The target was a CBM2 domain-containing protein from Actinomycetes, possibly just one domain of it.

Target sequence: MSYAVVGQWNGGFQADVRVTAGSAPIRGWTVRWTYANGQTVAQSWSATITSSGSSVTATNVAYNGSLGAGASTTFGLIGSWTGSNTAPTPTCTATT

Starting nanobody, numbered sequentially along the chain: DVQLVESGGGLVQPGGSLRLSCAASGFISSIKVMGWFRQAPGKEREFIGSIQLDDGSTFYAVSEKGRFTISRDNSKNTLYLQMNSLRPEDTAVYYCAAFALLGGRNKLYWGQGTLVTVSS

Structure prediction before any mutation:
């Protein structure tokens, strides 16, 4: 499970988020994180993103929820930031 | 890879309009979002806005102020920036950008830029 800022400009950024299945295959995933610096998600792909305050929830789309054991999938987003853009530590839950 | 080539820049009078084009080639199917940036002399590169290719939704920088419109034609290969009510402070090199998911990784690709000069 990783979240990386792979591009940044004044007021905006691109993040790369990778979901990796553990020792068991999964049929769906939900990723959650909390932004510490007031960042927001403006656009996203390969995941359905919803936000509540600083909390962000990303769920799989129809074609990338099933992962074999140890397999990975990646989604992306464009976000906004001011002042600071500290990368959060995401958590993942899965449907087996 | 993805290649981007901008065109349509030039000299325009204040209050005028200009449409920039960006032709994409290479692994076009990997592109998720396309956008426009600009860089004025002595300034940092500034985000203008972007369009999500799957649904056509747009996102604009707060400073854009409604004068610029991002669009694509029915061909998925060309991005446009319609600029209206141009001002001298809009003078900059305008860059097309592609946000692609290629080889399981998100990448940002840039064009070479096209110069827009707004001067009477």
């Amino acid at each position: 499970m990783s979240y990386a800022v792979v591009g940044q400009w004044n007021g905006g950024f691109q993040a790369d988020v990778r979901v990796t299945a553990g020792s068991a295959p999964i049929r769906g995933w939900t990723v959650r994180w909390t932004y510490a610096n007031g960042q927001t998600v403006a656009q996203s792909w390969s995941a359905t993103i919803t936000s509540s305050g600083s909390s962000v929830t990303a769920t799989n789309v129809a074609y990338n929820g099933s992962l074999g054991a140890g397999a990975s999938t990646t989604f992306g987003l464009i976000g906004s930031w001011t002042g600071s853009n500290t990368a959060p530590t995401p958590t993942c839950t899965a449907t087996t | 890879d993805v290649q981007l080539v901008e065109s349509g820049g030039g000299l325009v009078q204040p209050g005028g309009s200009l449409r920039l084009s960006c032709a994409a080639s290479g692994f076009i199917s990997s592109i998720k979002v396309m956008g426009w940036f600009r860089q004025a002399p002595g300034k940092e590169r500034e985000f203008i806005g972007s369009i999500q290719l799957d649904d056509g939704s747009t996102f604009y920088a707060v400073s854009e102020k409604g004068r610029f419109t991002i669009s694509r034609d029915n061909s998925k290969n060309t991005l446009y920036l319609q600029m209206n009510s141009l001002r001298p402070e809009d003078t900059a090199v305008y860059y097309c950008a592609a946000f692609a998911l290629l080889g399981g990784r998100n990448k940002l690709y840039w064009g070479q830029g096209t110069l827009v000069t707004v001067s009477s």

All structures here were computed, and every verdict on binding is a prediction from a modeled interface rather than a measurement.

## Step 1: F99H

The first mutation, F99H, replaced a CDR3 phenylalanine that rested against the target's Trp9, Gln14, Trp45 and Ile78. It was predicted to diminish binding sharply.

The variant could not be placed on the target with confidence. Histidine is smaller and more polar than phenylalanine, and probably made a poor partner for two tryptophans and an isoleucine. The starting design remained the baseline, the best version so far and the one on which the next mutation was made.

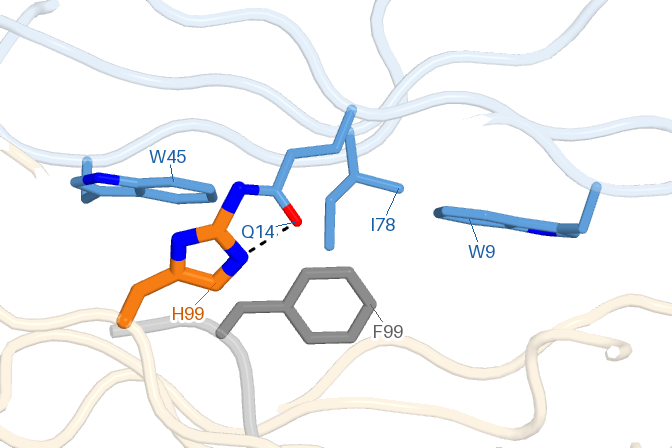
F99H, with the old side chain in gray, the new one in orange and the target's Trp9, Gln14, Trp45 and Ile78 in blue. Here and below, any dashes link polar atoms that lie close in one sampled model; a bond that most other predictions lack is treated as absent in the text.

## Step 2: F59T

In CDR2, F59T removed a ring that lay against the target's Ala42 and Gln43. The variant scored below the baseline and was dropped.

Thr59 only grazed those two residues, although the binder's Val33 picked up a contact with Gln43. A short threonine probably could not cover the surface that the ring had reached.

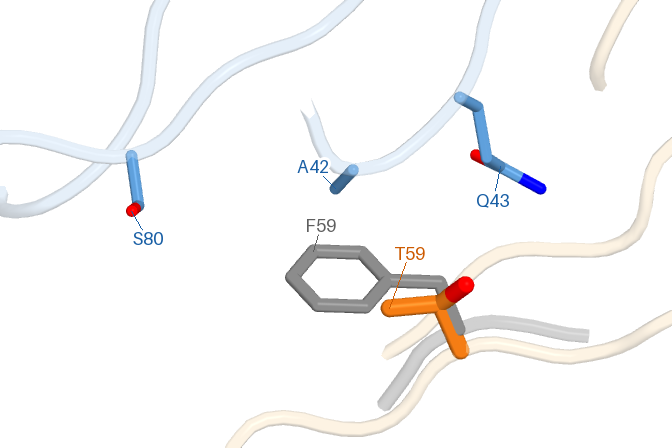
F59T beside the target's Ala42, Gln43 and Ser80.

## Step 3: N106F

N106F changed a CDR3 asparagine that nestled against the target's Asp16 and Trp45, hydrogen bonding to both and to the backbone of Phe75. It came out far behind in the prediction.

Phe106 touched the target's Val6, Asp16, Trp45, Thr74 and Gly76 and kept its backbone bond to Asp16, but the side-chain hydrogen bonds were gone. Other contacts shifted too, with the binder's Phe99 leaving Trp45. The added packing apparently could not replace a well-matched polar network.

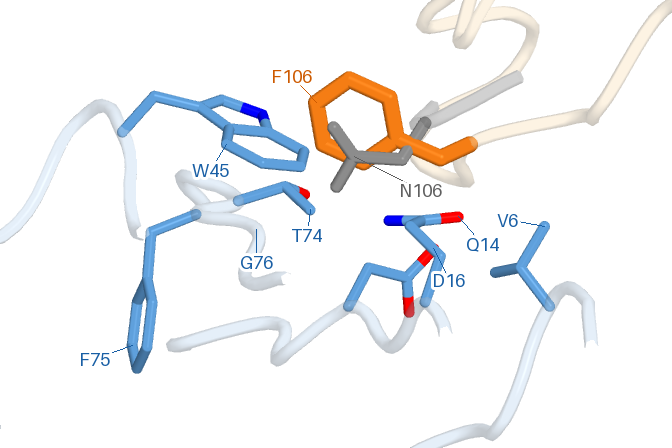
N106F among target residues including Asp16, Trp45 and Phe75.

## Step 4: S50Y

Ser50 in CDR2 made a hydrogen bond to the target's Gln43. Enlarging it with S50Y gave a design that scored far below the baseline.

Tyr50 leaned on Gln43 without that bond. The binder's Gln52 switched its hydrogen bond from the target's Ser44 to Gln43, while Phe59 and Phe99 lost touch with the target's Ala42 and Trp45, respectively. This suggests that the ring crowded its neighbors.

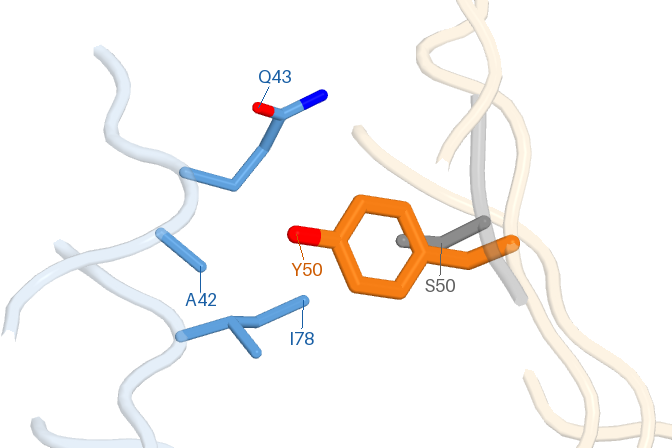
S50Y near the target's Ala42, Gln43 and Ile78.

## Step 5: G104A

G104A added a methyl group to a CDR3 glycine whose backbone hydrogen bonded to the target's Thr74. The mutation was predicted to diminish binding greatly.

Ala104 kept that bond, but the binder's nearby Asn106 lost its backbone bond to the target's Asp16. Glycine allows backbone angles that other residues resist, and the loop may have needed that freedom.

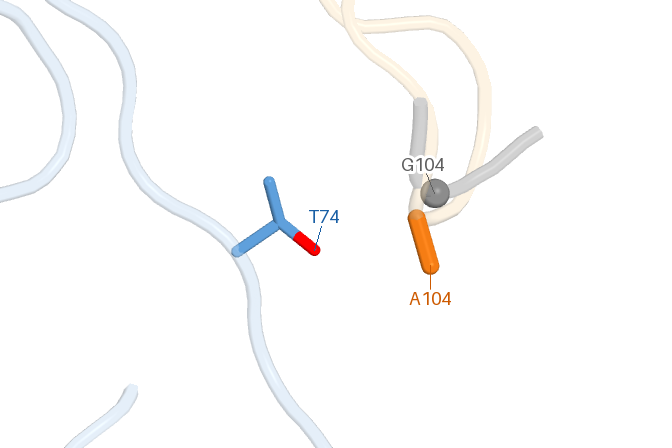
G104A next to the target's Thr74.

## Step 6: D55N

D55N removed the negative charge from a CDR2 residue that had no lasting contact with the target. It scored about level with the baseline, so Asp55 stayed.

Asn55 found no steady partner either, which may explain why the charge mattered so little.

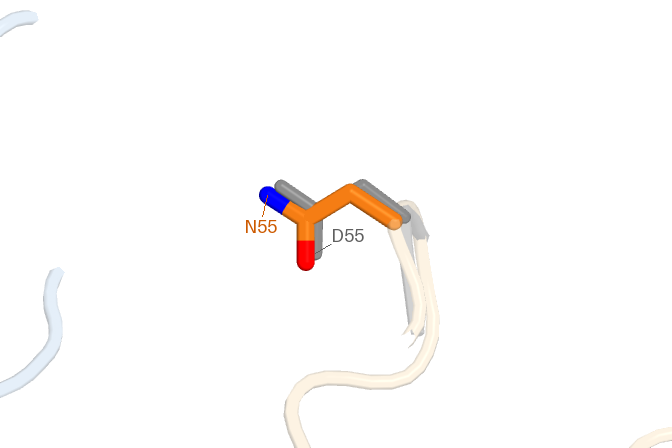
D55N, with no target residue near enough to be drawn.

## Step 7: S57G and L101N

This step paired S57G in CDR2 with L101N in CDR3. Ser57 had bonded through its backbone to the target's Gln43, and Leu101 had rested on the target's Thr74. Together, the mutations came out far behind in the prediction.

Gly57 preserved the backbone bond and Asn101 made a hydrogen bond to Thr74, yet the binder's Asn106 again lost its backbone bond to Asp16. A looser CDR2 or the loss of leucine's nonpolar packing could have been responsible, but the two effects could not be separated.

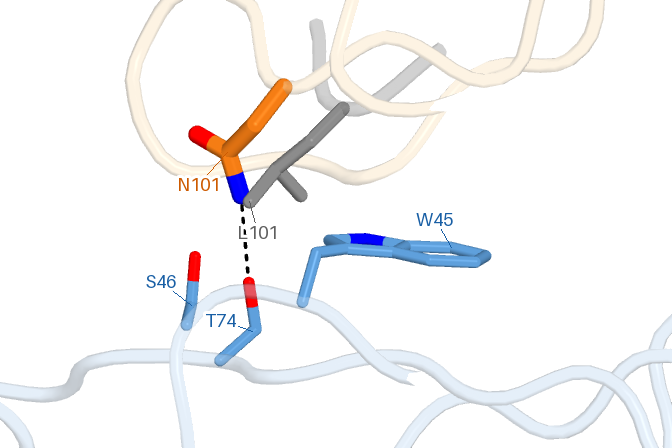
L101N with the target's Trp45, Ser46 and Thr74.

## Step 8: V33A

V33A shortened a CDR1 valine that touched the target's Trp45 and Ile78. It was predicted to boost binding, and the variant became the new baseline.

Ala33 still met Trp45 but no longer reached Ile78, while the binder's Gln52 gained packing against the target's Gln43. The smaller side chain may have let the surrounding surfaces settle together, at the affordable cost of one contact.

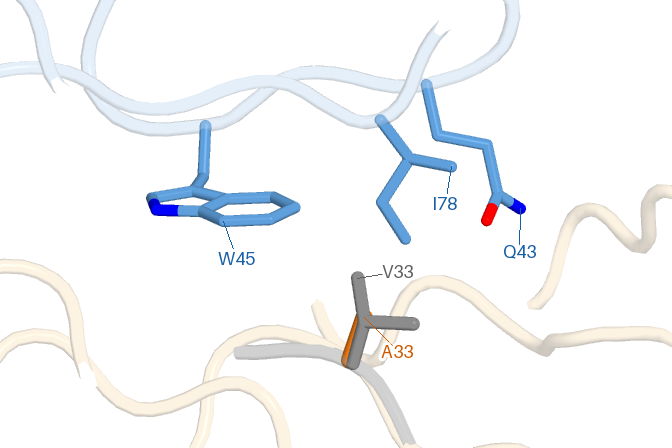
V33A facing the target's Gln43, Trp45 and Ile78.

## Step 9: S50H

With Ala33 in place, S50H put a histidine where the binder's serine had hydrogen bonded to the target's Gln43. The result scored far below the baseline.

His50 kept a bond to Gln43 and added packing against the target's Gln43 and Ile78, but the binder's Phe59 lost its own contact with Gln43. As with tyrosine, a larger residue seemed to gain contacts at a neighbor's expense.

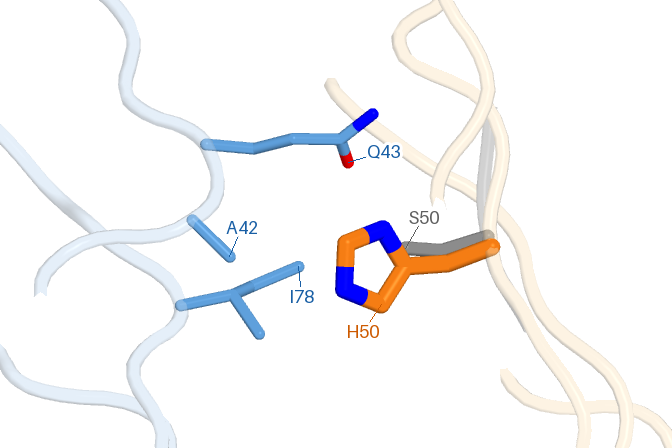
S50H alongside the target's Ala42, Gln43 and Ile78.

## Step 10: L101F

L101F exchanged the CDR3 leucine lying on the target's Thr74 for an aromatic residue. In the prediction, it came out a long way behind.

Phe101 still touched Thr74, but the backbone bond from the binder's Gly104 to that threonine disappeared. Being hydrophobic was evidently not enough, and the broad, rigid ring may have nudged the loop out of position.

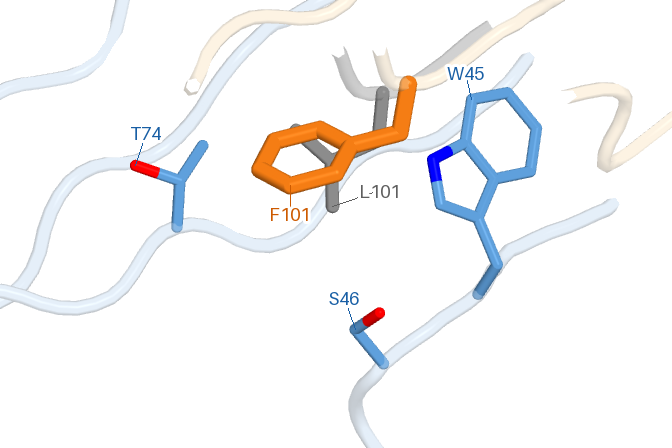
L101F near the target's Trp45, Ser46 and Thr74.

## Step 11: F99Y

F99Y added a hydroxyl to the CDR3 ring seated among the target's Trp9, Gln14, Trp45 and Ile78. This was predicted to diminish binding severely.

As with histidine, no reliable arrangement of the complex emerged. The hydroxyl may have lacked room or a bonding partner, and both substitutions pointed to a site that prefers a wholly nonpolar ring.

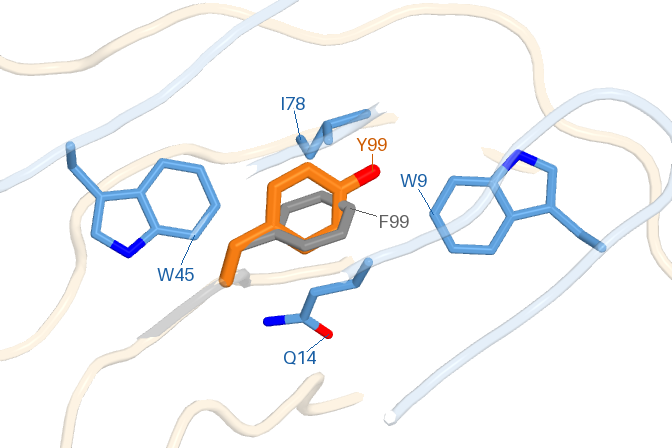
F99Y overlaid on the earlier design's pose, with the target's Trp9, Gln14, Trp45 and Ile78.

## Step 12: Q52L

Gln52 in CDR2 touched the target's Gln43 and hydrogen bonded to the backbone of Ser44. Q52L replaced it with a nonpolar residue of similar size. The variant scored above the baseline, and Leu52 was carried forward with Ala33.

Leucine gave up the hydrogen bond but lay against both Gln43 and the target's Trp45. Covering the tryptophan was probably worth more than a bond that water could also supply.

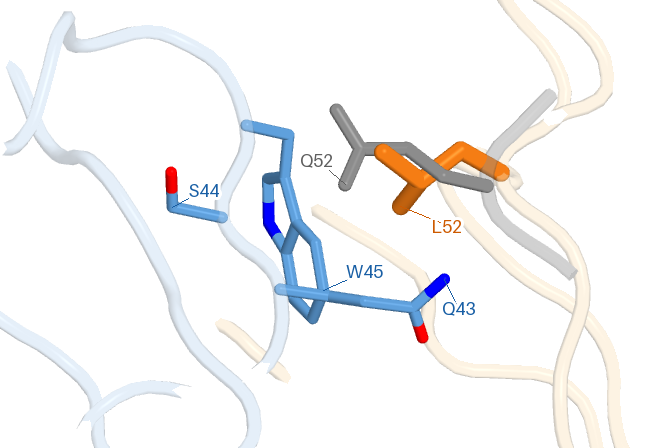
Q52L beside the target's Gln43, Ser44 and Trp45.

## Step 13: I51P and R105Q

I51P altered a CDR2 residue that only brushed the target's Gln43, while R105Q removed a CDR3 positive charge close to the target's similarly charged Arg18. The pair came out far behind in the prediction.

The complex could not be modeled confidently, so contacts offered no explanation. Proline may have distorted the strand leading into the CDR2 loop, or the arginine may have been useful despite its neighbor. Neither mutation was tested alone.

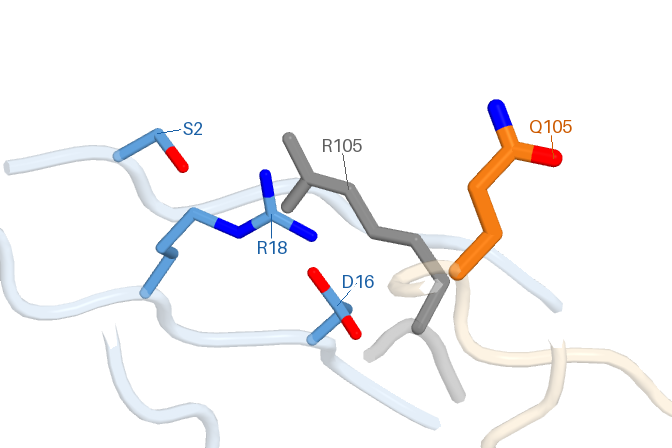
R105Q overlaid on the earlier design's pose, with the target's Ser2, Asp16 and Arg18.

## Step 14: G56D and L108N

G56D changed a CDR2 glycine with no steady target contact, and L108N changed a CDR3 leucine that skimmed the target's Trp9 and Gln14. The combination was predicted to boost binding, and both mutations joined the baseline.

Asp56 had no steady partner, whereas Asn108 hydrogen bonded to Gln14. In the binder's framework, Arg45 took over from Phe47 in packing against Trp9, and both formed backbone-to-backbone hydrogen bonds with the target's Asn10. These new bonds plausibly explain the gain, though it cannot be assigned to either mutation alone.

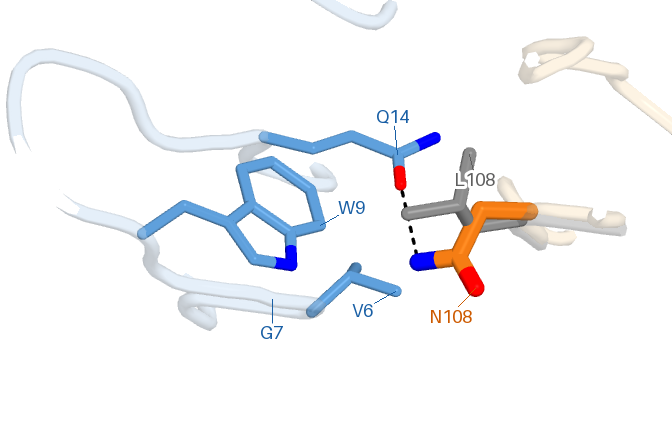
L108N with the target's Val6, Gly7, Trp9 and Gln14.

## Step 15: S50N and L101Y

S50N and L101Y enlarged two binder residues at once: the serine bonded to the target's Gln43 and the leucine resting on its Thr74. The design scored far below the baseline.

Asn50 both bonded to and packed against Gln43, while Tyr101 reached the target's Ser46 and Tyr63 and bonded to its Thr73. A few contacts appeared elsewhere, but both framework bonds to Asn10 vanished, and Trp9 went back from the binder's Arg45 to Phe47. Extra bulk at either position may have shifted how the nanobody sat.

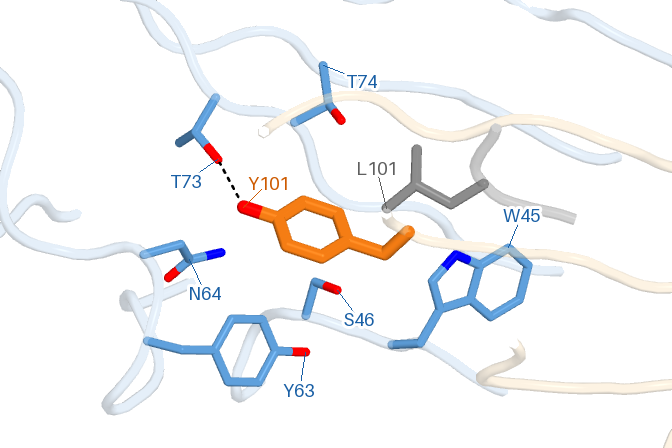
L101Y among target residues including Ser46, Tyr63, Thr73 and Thr74.

## Step 16: R105G

In the baseline, CDR3's Arg105 now formed a salt bridge with the target's Asp16 and lay against its Arg18, despite their shared charge. R105G removed that side chain and was predicted to diminish binding strongly, so the arginine stayed.

Gly105 scarcely reached either residue. The lost salt bridge and packing likely outweighed any relief from repulsion, and a third consecutive glycine may have left the loop too flexible.

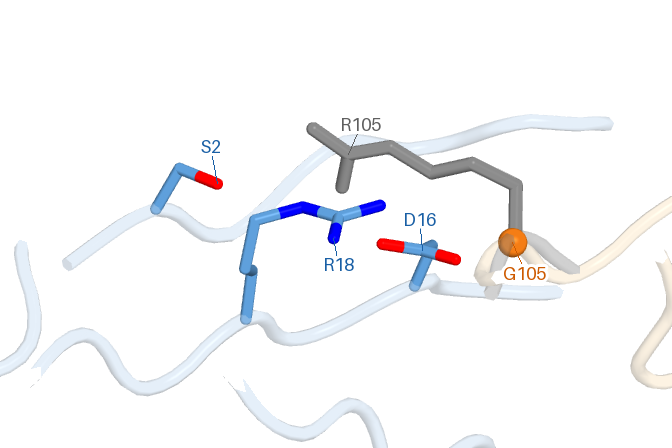
R105G near the target's Ser2, Asp16 and Arg18.

## What this target wants from a binder

The best design came from step 14. It carried V33A, Q52L, G56D and L108N, and came out far ahead of the starting nanobody in the prediction.

Final sequence: DVQLVESGGGLVQPGGSLRLSCAASGFISSIKAMGWFRQAPGKEREFIGSILLDDDSTFYAVSEKGRFTISRDNSKNTLYLQMNSLRPEDTAVYYCAAFALLGGRNKNYWGQGTLVTVSS

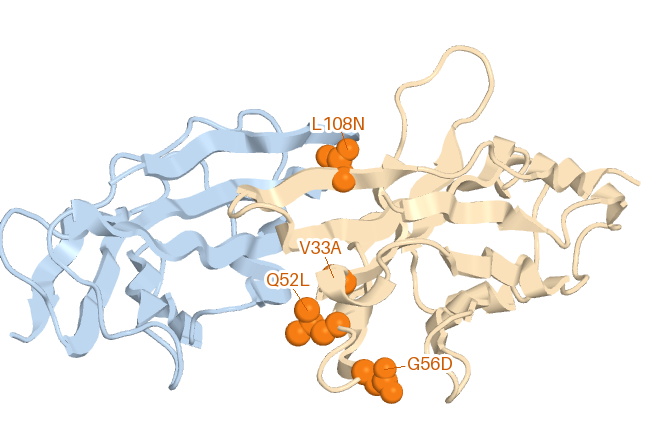
The final complex, with the target in pale blue, the binder in pale orange and the side chains that differ from the start as orange spheres.

The predictions favored a closely fitted nonpolar center over the target's Trp9, Trp45 and Ile78. The binder's Phe99 touched all three and tolerated neither of the more polar rings tried. A small Ala33 and a nonpolar Leu52 suited the Trp45 side, while the framework's Phe37, Arg45 and Trp110, which were never varied, covered Trp9. Near the target's Ala42 and Gln43, the preferred binder residues were a small hydrogen-bonding serine at 50 and a broad phenylalanine at 59.

Around that center, the predictions favored precise polar contacts. In CDR3, these came from Asn106 bonding to the target's Asp16, Trp45 and Phe75, and from Arg105 pairing with Asp16, with Leu101 and Gly104 holding the loop against the target's Thr74. Asn108, introduced together with Asp56, added a bond to the target's Gln14 and came with framework backbone bonds to its Asn10.

The changes to avoid, by these predictions, were extra bulk at binder positions 50 and 101, polarity at 99, a side chain at 104, and loss of the polar groups at 105 and 106. Several mutations gained contacts of their own while disturbing others and still scored lower, so a new contact is best judged by what happens to the rest of the interface.